The starting design was a helical minibinder of 88 residues, which sat with its first and third helices against a septum formation-related domain-containing protein from Nonomuraea.

Target sequence: MPRTTPRGLIAACLALVLSACGSSTPEPFTETLPPGAEQRHATQLRPGDCLVSIPDDLIATLVPCGNPHAAEFAMIYVVPEGAWPGSAQAVRLAKSFCAPRMRVKPSRRNEVAVSALPPLEGDWPRHRTAYCLAAARHGQLVGRVLD

Starting binder: NNDFSEKFFDIVLALLLEFGKKYNPKNLESIFEYLKKVKKKGFSSKQFKYIVDVFYDYYIQRYFPKESYEEFLEEAEEKLDISYLLRR

This is the structural model for those sequences.
């Protein structure tokens, strides 16, 4: 399920009173990132960033593009104002925008399908952005696939 | 059709790319100065609001992460003279 407030990983406190807070919550999300990986919220993606996997939220794990990865970030599509379209419809709209505009290297076209991370229902309508990806059709990608 | 044709979306992408090539996205005033120029191109009210939203999503969230959407809109209302557009 998508989160309602992806931006505010606000201090979630907790097992508080009994435990010392000194070094208490050292690992809020993940402590087992692969070597060389970096987590980044989708709002901070740059074109050409390589994602090790396609997340089901807006938290991407980036790796160097020379390493195996599931997708490369291409561009954003902002859904126009209106009622929440649903995640599936937001993905369809983003793919329609991005497919003719995504510049896949000619030699890599058969490796790539258009995908997108949709906006989260909990962020609607304040954040209406979908994030278009060049995703591996099979297995994983190595190297950049977008111009 | 409506205000959001394929041609309009191509124009929006071109505006984003032009700004990124010719202007300093780390300077908030550069973003507003560019948006003032864009306003003069004669987009409909809905189209211009969309362009402002795209610049927020693409540049403001990236380079000014402490600025909320509400804070950005308040400044945009003042600097771009569009308060009637942003409330609806």

On the binder's third helix, Y50, V54, D57 and Y58 covered the target strand bearing I76 and V78, while R62 reached the target loop at L45 and R46. On the first helix, F9 lay against target Y77 and F97, and E6 and D10 formed salt bridges with target R101. Binder E70 paired with target R126. All structures and outcomes here came from computational prediction, not from laboratory measurement. Each variant was built on and compared with the template, the best design up to that point, and mutations always refer to the binder.

The first variant combined E6D, Y50F and Y58I, and its modelled interface deteriorated. No reliable placement emerged. The mutations shortened the acid paired with target R101, removed the hydroxyl bonded to the backbone of target V78 and took a ring away from target I76, so any of them could have contributed.

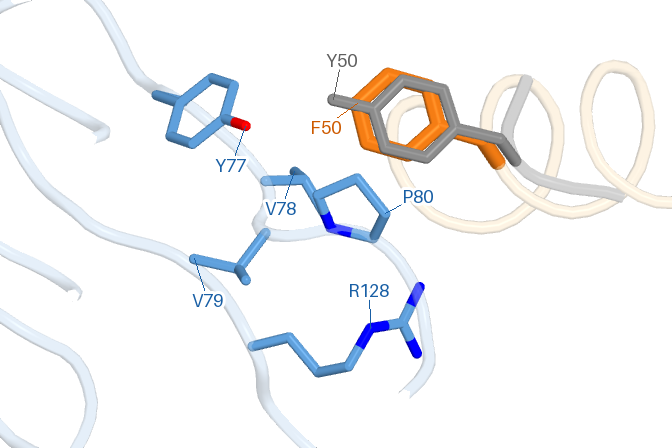
Y50F laid onto the template's pose near target Y77, V78 and P80, with the old side chain gray, the new one orange and target residues blue. The close-ups each come from a single predicted structure, whose polar contacts are dashed; some don't hold up in repeat predictions, and the text doesn't count them.

With E6P, F9L and L73I, predicted binding was weaker. The binder's position again became uncertain. Proline could not keep the salt bridge to target R101, and leucine offered target Y77 and F97 no ring; binder L73 had made no consistent contact. Their effects could not be separated.

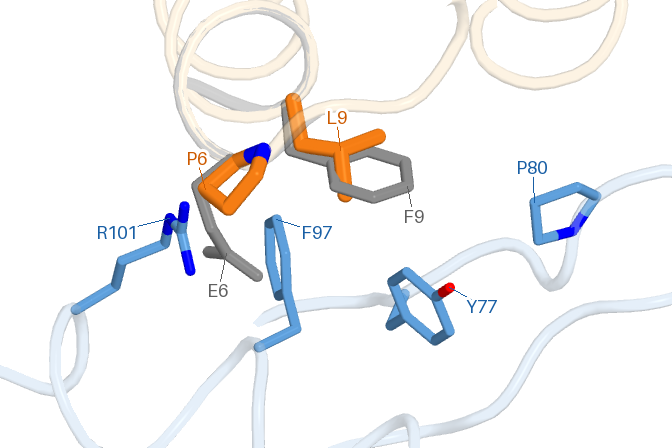
F9L and E6P laid onto the template's pose near target Y77, F97 and R101.

F4Y, Y50F and R62E left computed binding essentially unchanged. The binder, however, docked differently: Y4 lost its predecessor's contact with target P80, F50 rested on target P100, and E62 paired with target K95. The result therefore said little about tolerance in the original pose, and the mutations were not kept.

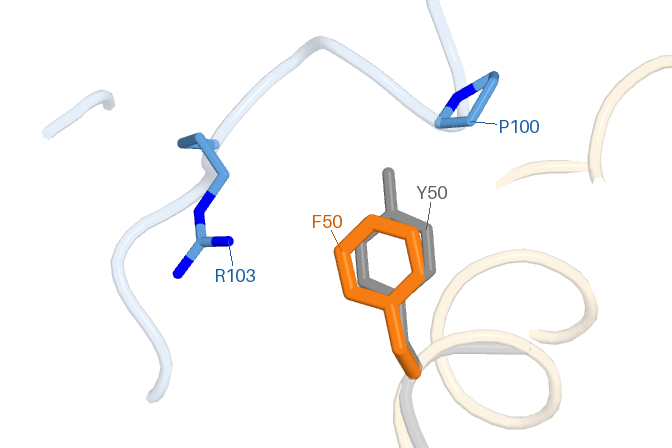
Y50F near target P100 and R103, with the old binder laid onto the new pose.

F9V, L13A and Y58L were together predicted to weaken binding. Each shrank a side chain, at target Y77 and F97, at the fringe of target R101, and at target I76, respectively. Lost hydrophobic surface was a plausible cause, though the model gave no dependable pose to inspect.

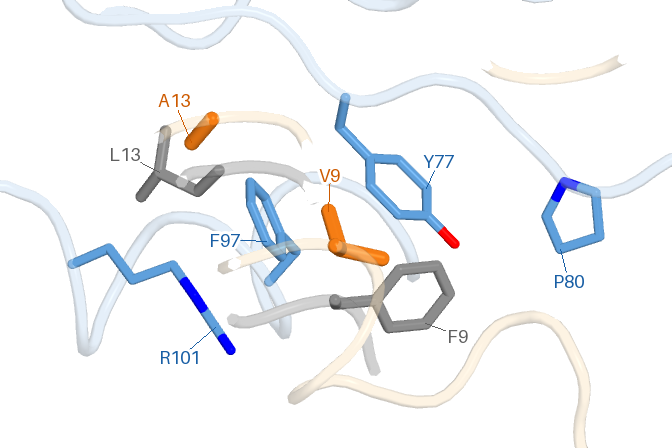
F9V and L13A with target Y77, P80, F97 and R101.

The modelled interface deteriorated with F9T, Y50I and E67Q. Binder E67 had made no lasting contact, but the other mutations exchanged interface rings for shorter, β-branched side chains, and isoleucine could not hydrogen-bond to target V78 as tyrosine had. The placement was again unresolved.

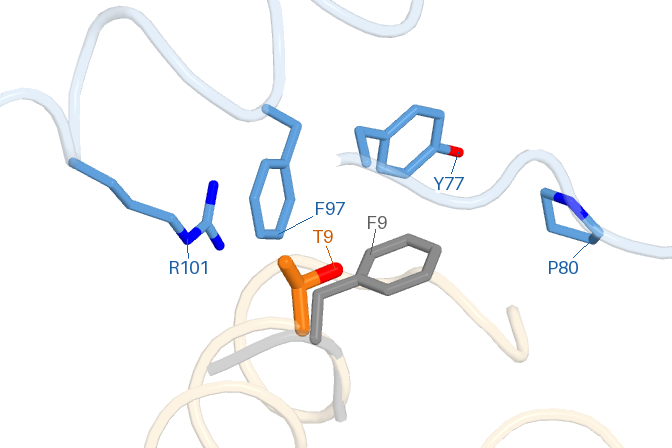
F9T laid onto the template's pose near target Y77, P80 and F97.

F9V alone lowered computed binding. This one mutation was enough to leave the pose uncertain. Valine was probably too short to reach the aromatic patch of target Y77 and F97, and its β-branching is also unfavorable in a helix.

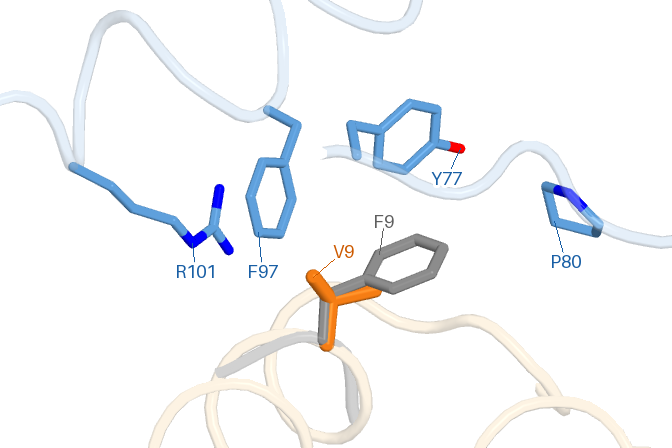
F9V laid onto the template's pose near target Y77, P80 and F97.

R62I was predicted to weaken binding. Arginine had lain against target R46, despite their like charges, and donated a hydrogen bond to the backbone of target L45. Isoleucine could not supply that bond, which may explain why the model found no settled arrangement.

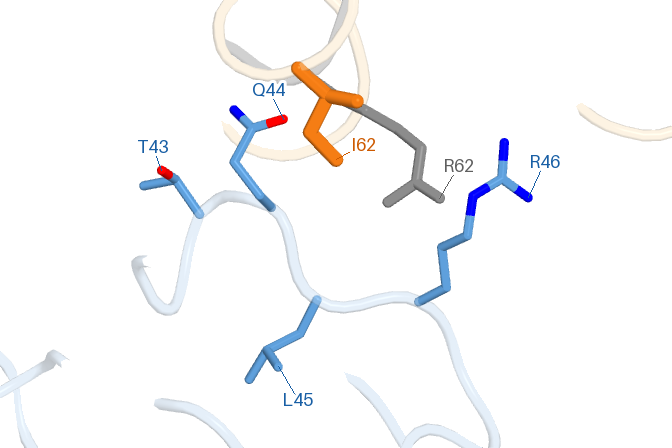
R62I laid onto the template's pose near target Q44, L45 and R46.

For E6A, Q61F and R88K, predicted binding was weaker. Alanine removed an acid from target R101, and phenylalanine introduced bulk beside target T43, whereas binder R88 had made no steady contact. With the pose in doubt, no single cause could be identified. The starting design remained the template.

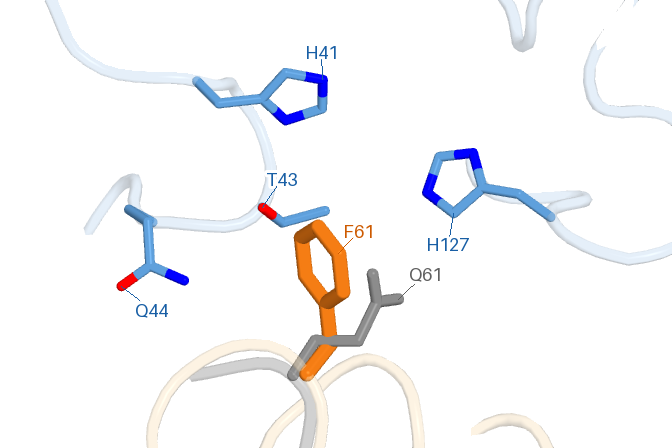
Q61F laid onto the template's pose near target T43, Q44 and H127.

L13Y improved the modelled interface. Leucine had only grazed target R101, whereas tyrosine settled against target M75. The larger ring apparently let the first helix reach hydrophobic surface that had gone unused. This variant became the template.

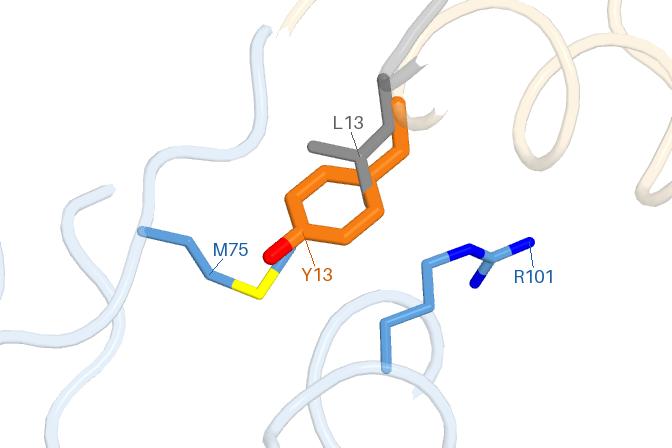
L13Y with target M75 and R101.

Adding F9Y, L16I and K41L was predicted to strengthen binding. In the template, F9 had touched target Y77, P80 and F97; tyrosine kept Y77 and F97 and gained a hydrogen bond to Y77. Binder positions 16 and 41 made no consistent contact before or after. The new bond was a possible explanation, but was not tested in isolation, and all three mutations were carried forward.

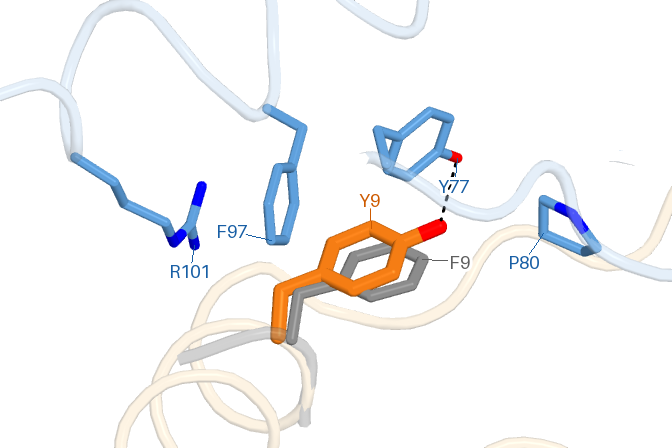
F9Y with target Y77, P80, F97 and R101.

Computed binding went up with D57Q. Aspartate had touched target V78 and hydrogen-bonded to target T129. Glutamine kept both, leaned against target H127 and bonded to the backbone of target R126 and R128, while binder R62 gained contacts with target Q44. A longer side chain able to donate hydrogen bonds evidently suited the exposed backbone of this loop. The mutation joined the template.

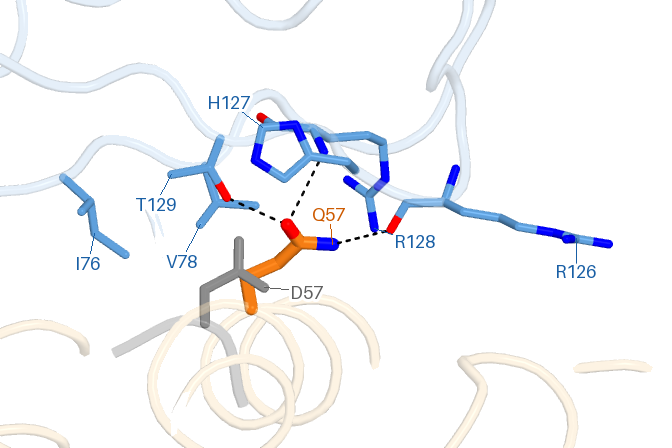
D57Q with target V78 and R126 through T129.

Q57N, Y69F and E70A made predicted binding far weaker. Asparagine, an amide one carbon shorter, held target V78 and T129 but lost H127 and the backbone bonds. Binder positions 69 and 70 both let go of target R126, salt bridge included, and binder D53 no longer lay against target R128. The broad retreat from one loop probably explained the size of the drop, though no mutation could be singled out.

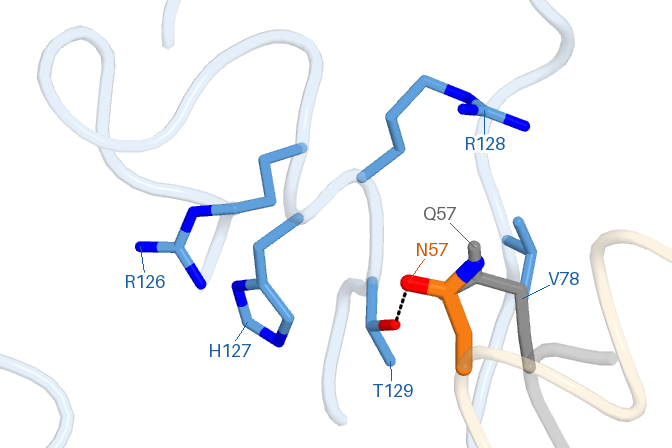
Q57N with target V78 and R126 through T129.

With Y9F, Q61E and E70D, the modelled interface deteriorated. Phenylalanine gave up the hydrogen bond to target Y77, and D70 kept the salt bridge to target R126 without resting against it. Binder E61 and Q57 gained bonds to target H127, but Q57 lost the backbone of target R128, and binder R62 lost contacts with target Q44. The gains seemingly did not offset these scattered losses.

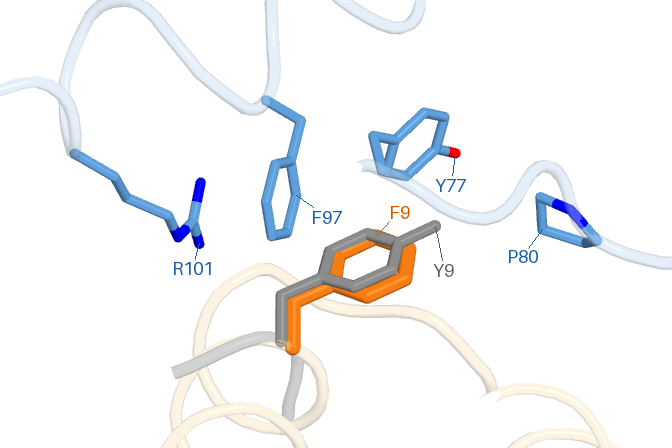
Y9F with target Y77, P80, F97 and R101.

Y13A sent computed binding sharply down. The contact with target M75 vanished, alanine found no replacement, and the binder shifted. Together with the earlier gain from L13Y, this suggested that a large side chain here helped anchor the pose.

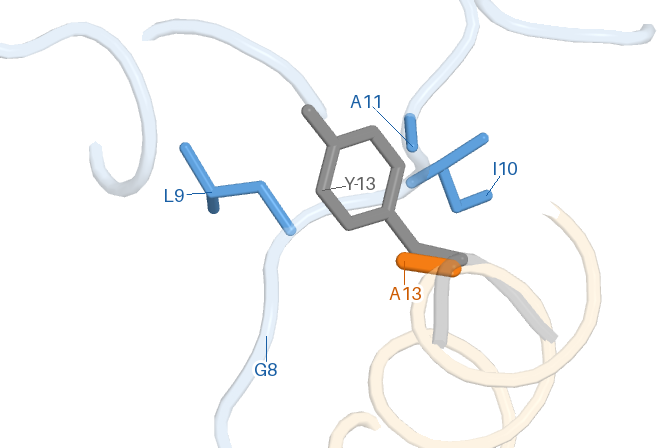
Y13A with target G8, L9, I10 and A11, the old binder laid onto the new pose.

Predicted binding was weaker with R62Q. Glutamine retained the main-chain hydrogen bond to target Q44, but not the side-chain bonds that arginine had made to the backbone of target Q44 and L45. Binder Y69 also slipped off target R126. Polarity alone appeared insufficient without arginine's reach and multiple donors.

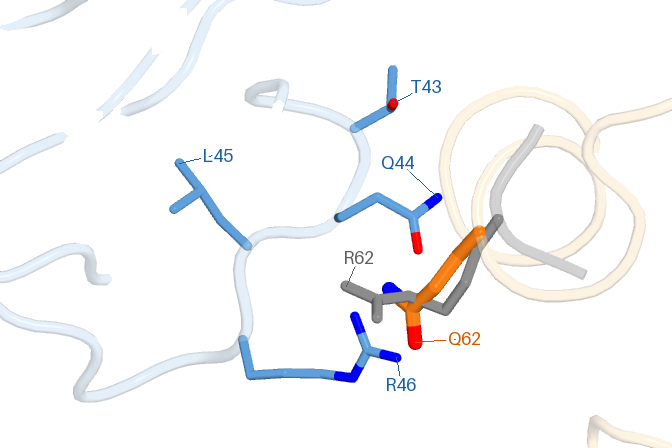
R62Q with target T43, Q44, L45 and R46.

Y9L, I16L and N24D improved the modelled interface. L9 kept target F97 but lost Y77, the restored L16 just brushed target I76, and D24 stayed clear of the target. Elsewhere, binder E6 lost a backbone bond to target R101, while binder Q57 engaged target R128 and T129 more closely and Q61 bonded to the backbone of target R126. The local contacts did not explain the gain, but position 9 evidently did not require a ring in this setting. All three mutations were kept.

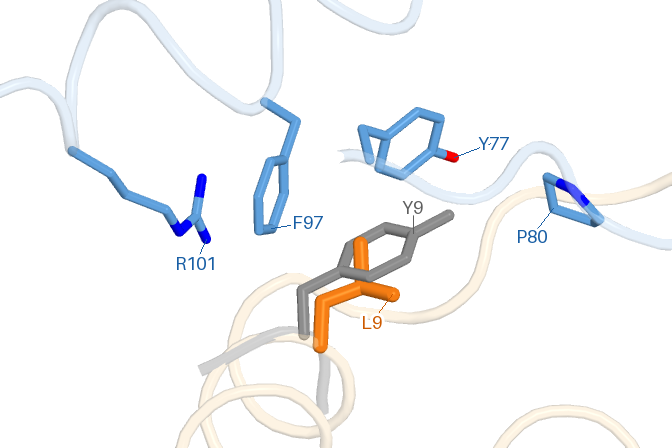
Y9L with target Y77, P80, F97 and R101.

This variant was the best overall, with a confidently modelled interface and far stronger predicted binding than the start. It differed from the starting design by F9L, L13Y, N24D, K41L and D57Q.

Final binder: NNDFSEKFLDIVYALLLEFGKKYDPKNLESIFEYLKKVKKLGFSSKQFKYIVDVFYQYYIQRYFPKESYEEFLEEAEEKLDISYLLRR

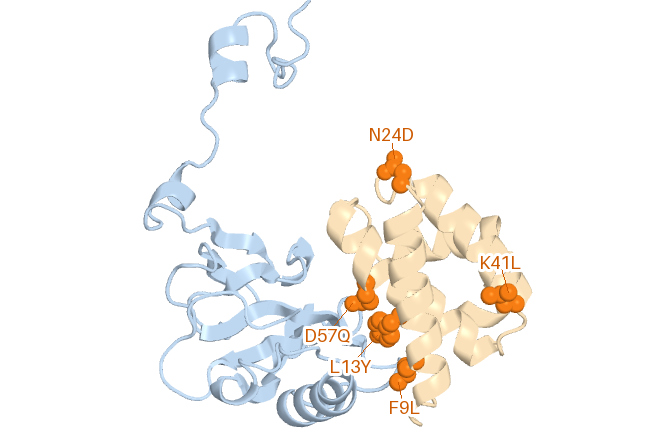
The final complex, with the target pale blue, the binder pale orange and side chains that differ from the start as orange spheres.

The predictions favored a binder that covered the target's hydrophobic strand and hydrogen-bonded to the backbone of nearby loops. The best-supported choices were tyrosine at binder position 13, which ended up against target I76 and F97 and bonded to the backbone of V78; glutamine at 57, reaching target R126 through T129; and arginine at 62, engaging the backbone of target T43 through L45. Position 9 accommodated an aromatic residue or, in the final context, leucine against target F97.

Binder Y50, V54 and Y58 covered target I76, V78 and P80, while the acids E6, D10, D53 and E70 paired with target R101, R128 and R126, although none of these binder residues was mutated alone. The predictions argued against valine at position 9, alanine at 13, isoleucine or glutamine at 62, and combinations that loosened the hold on the target loop from R126 to R128.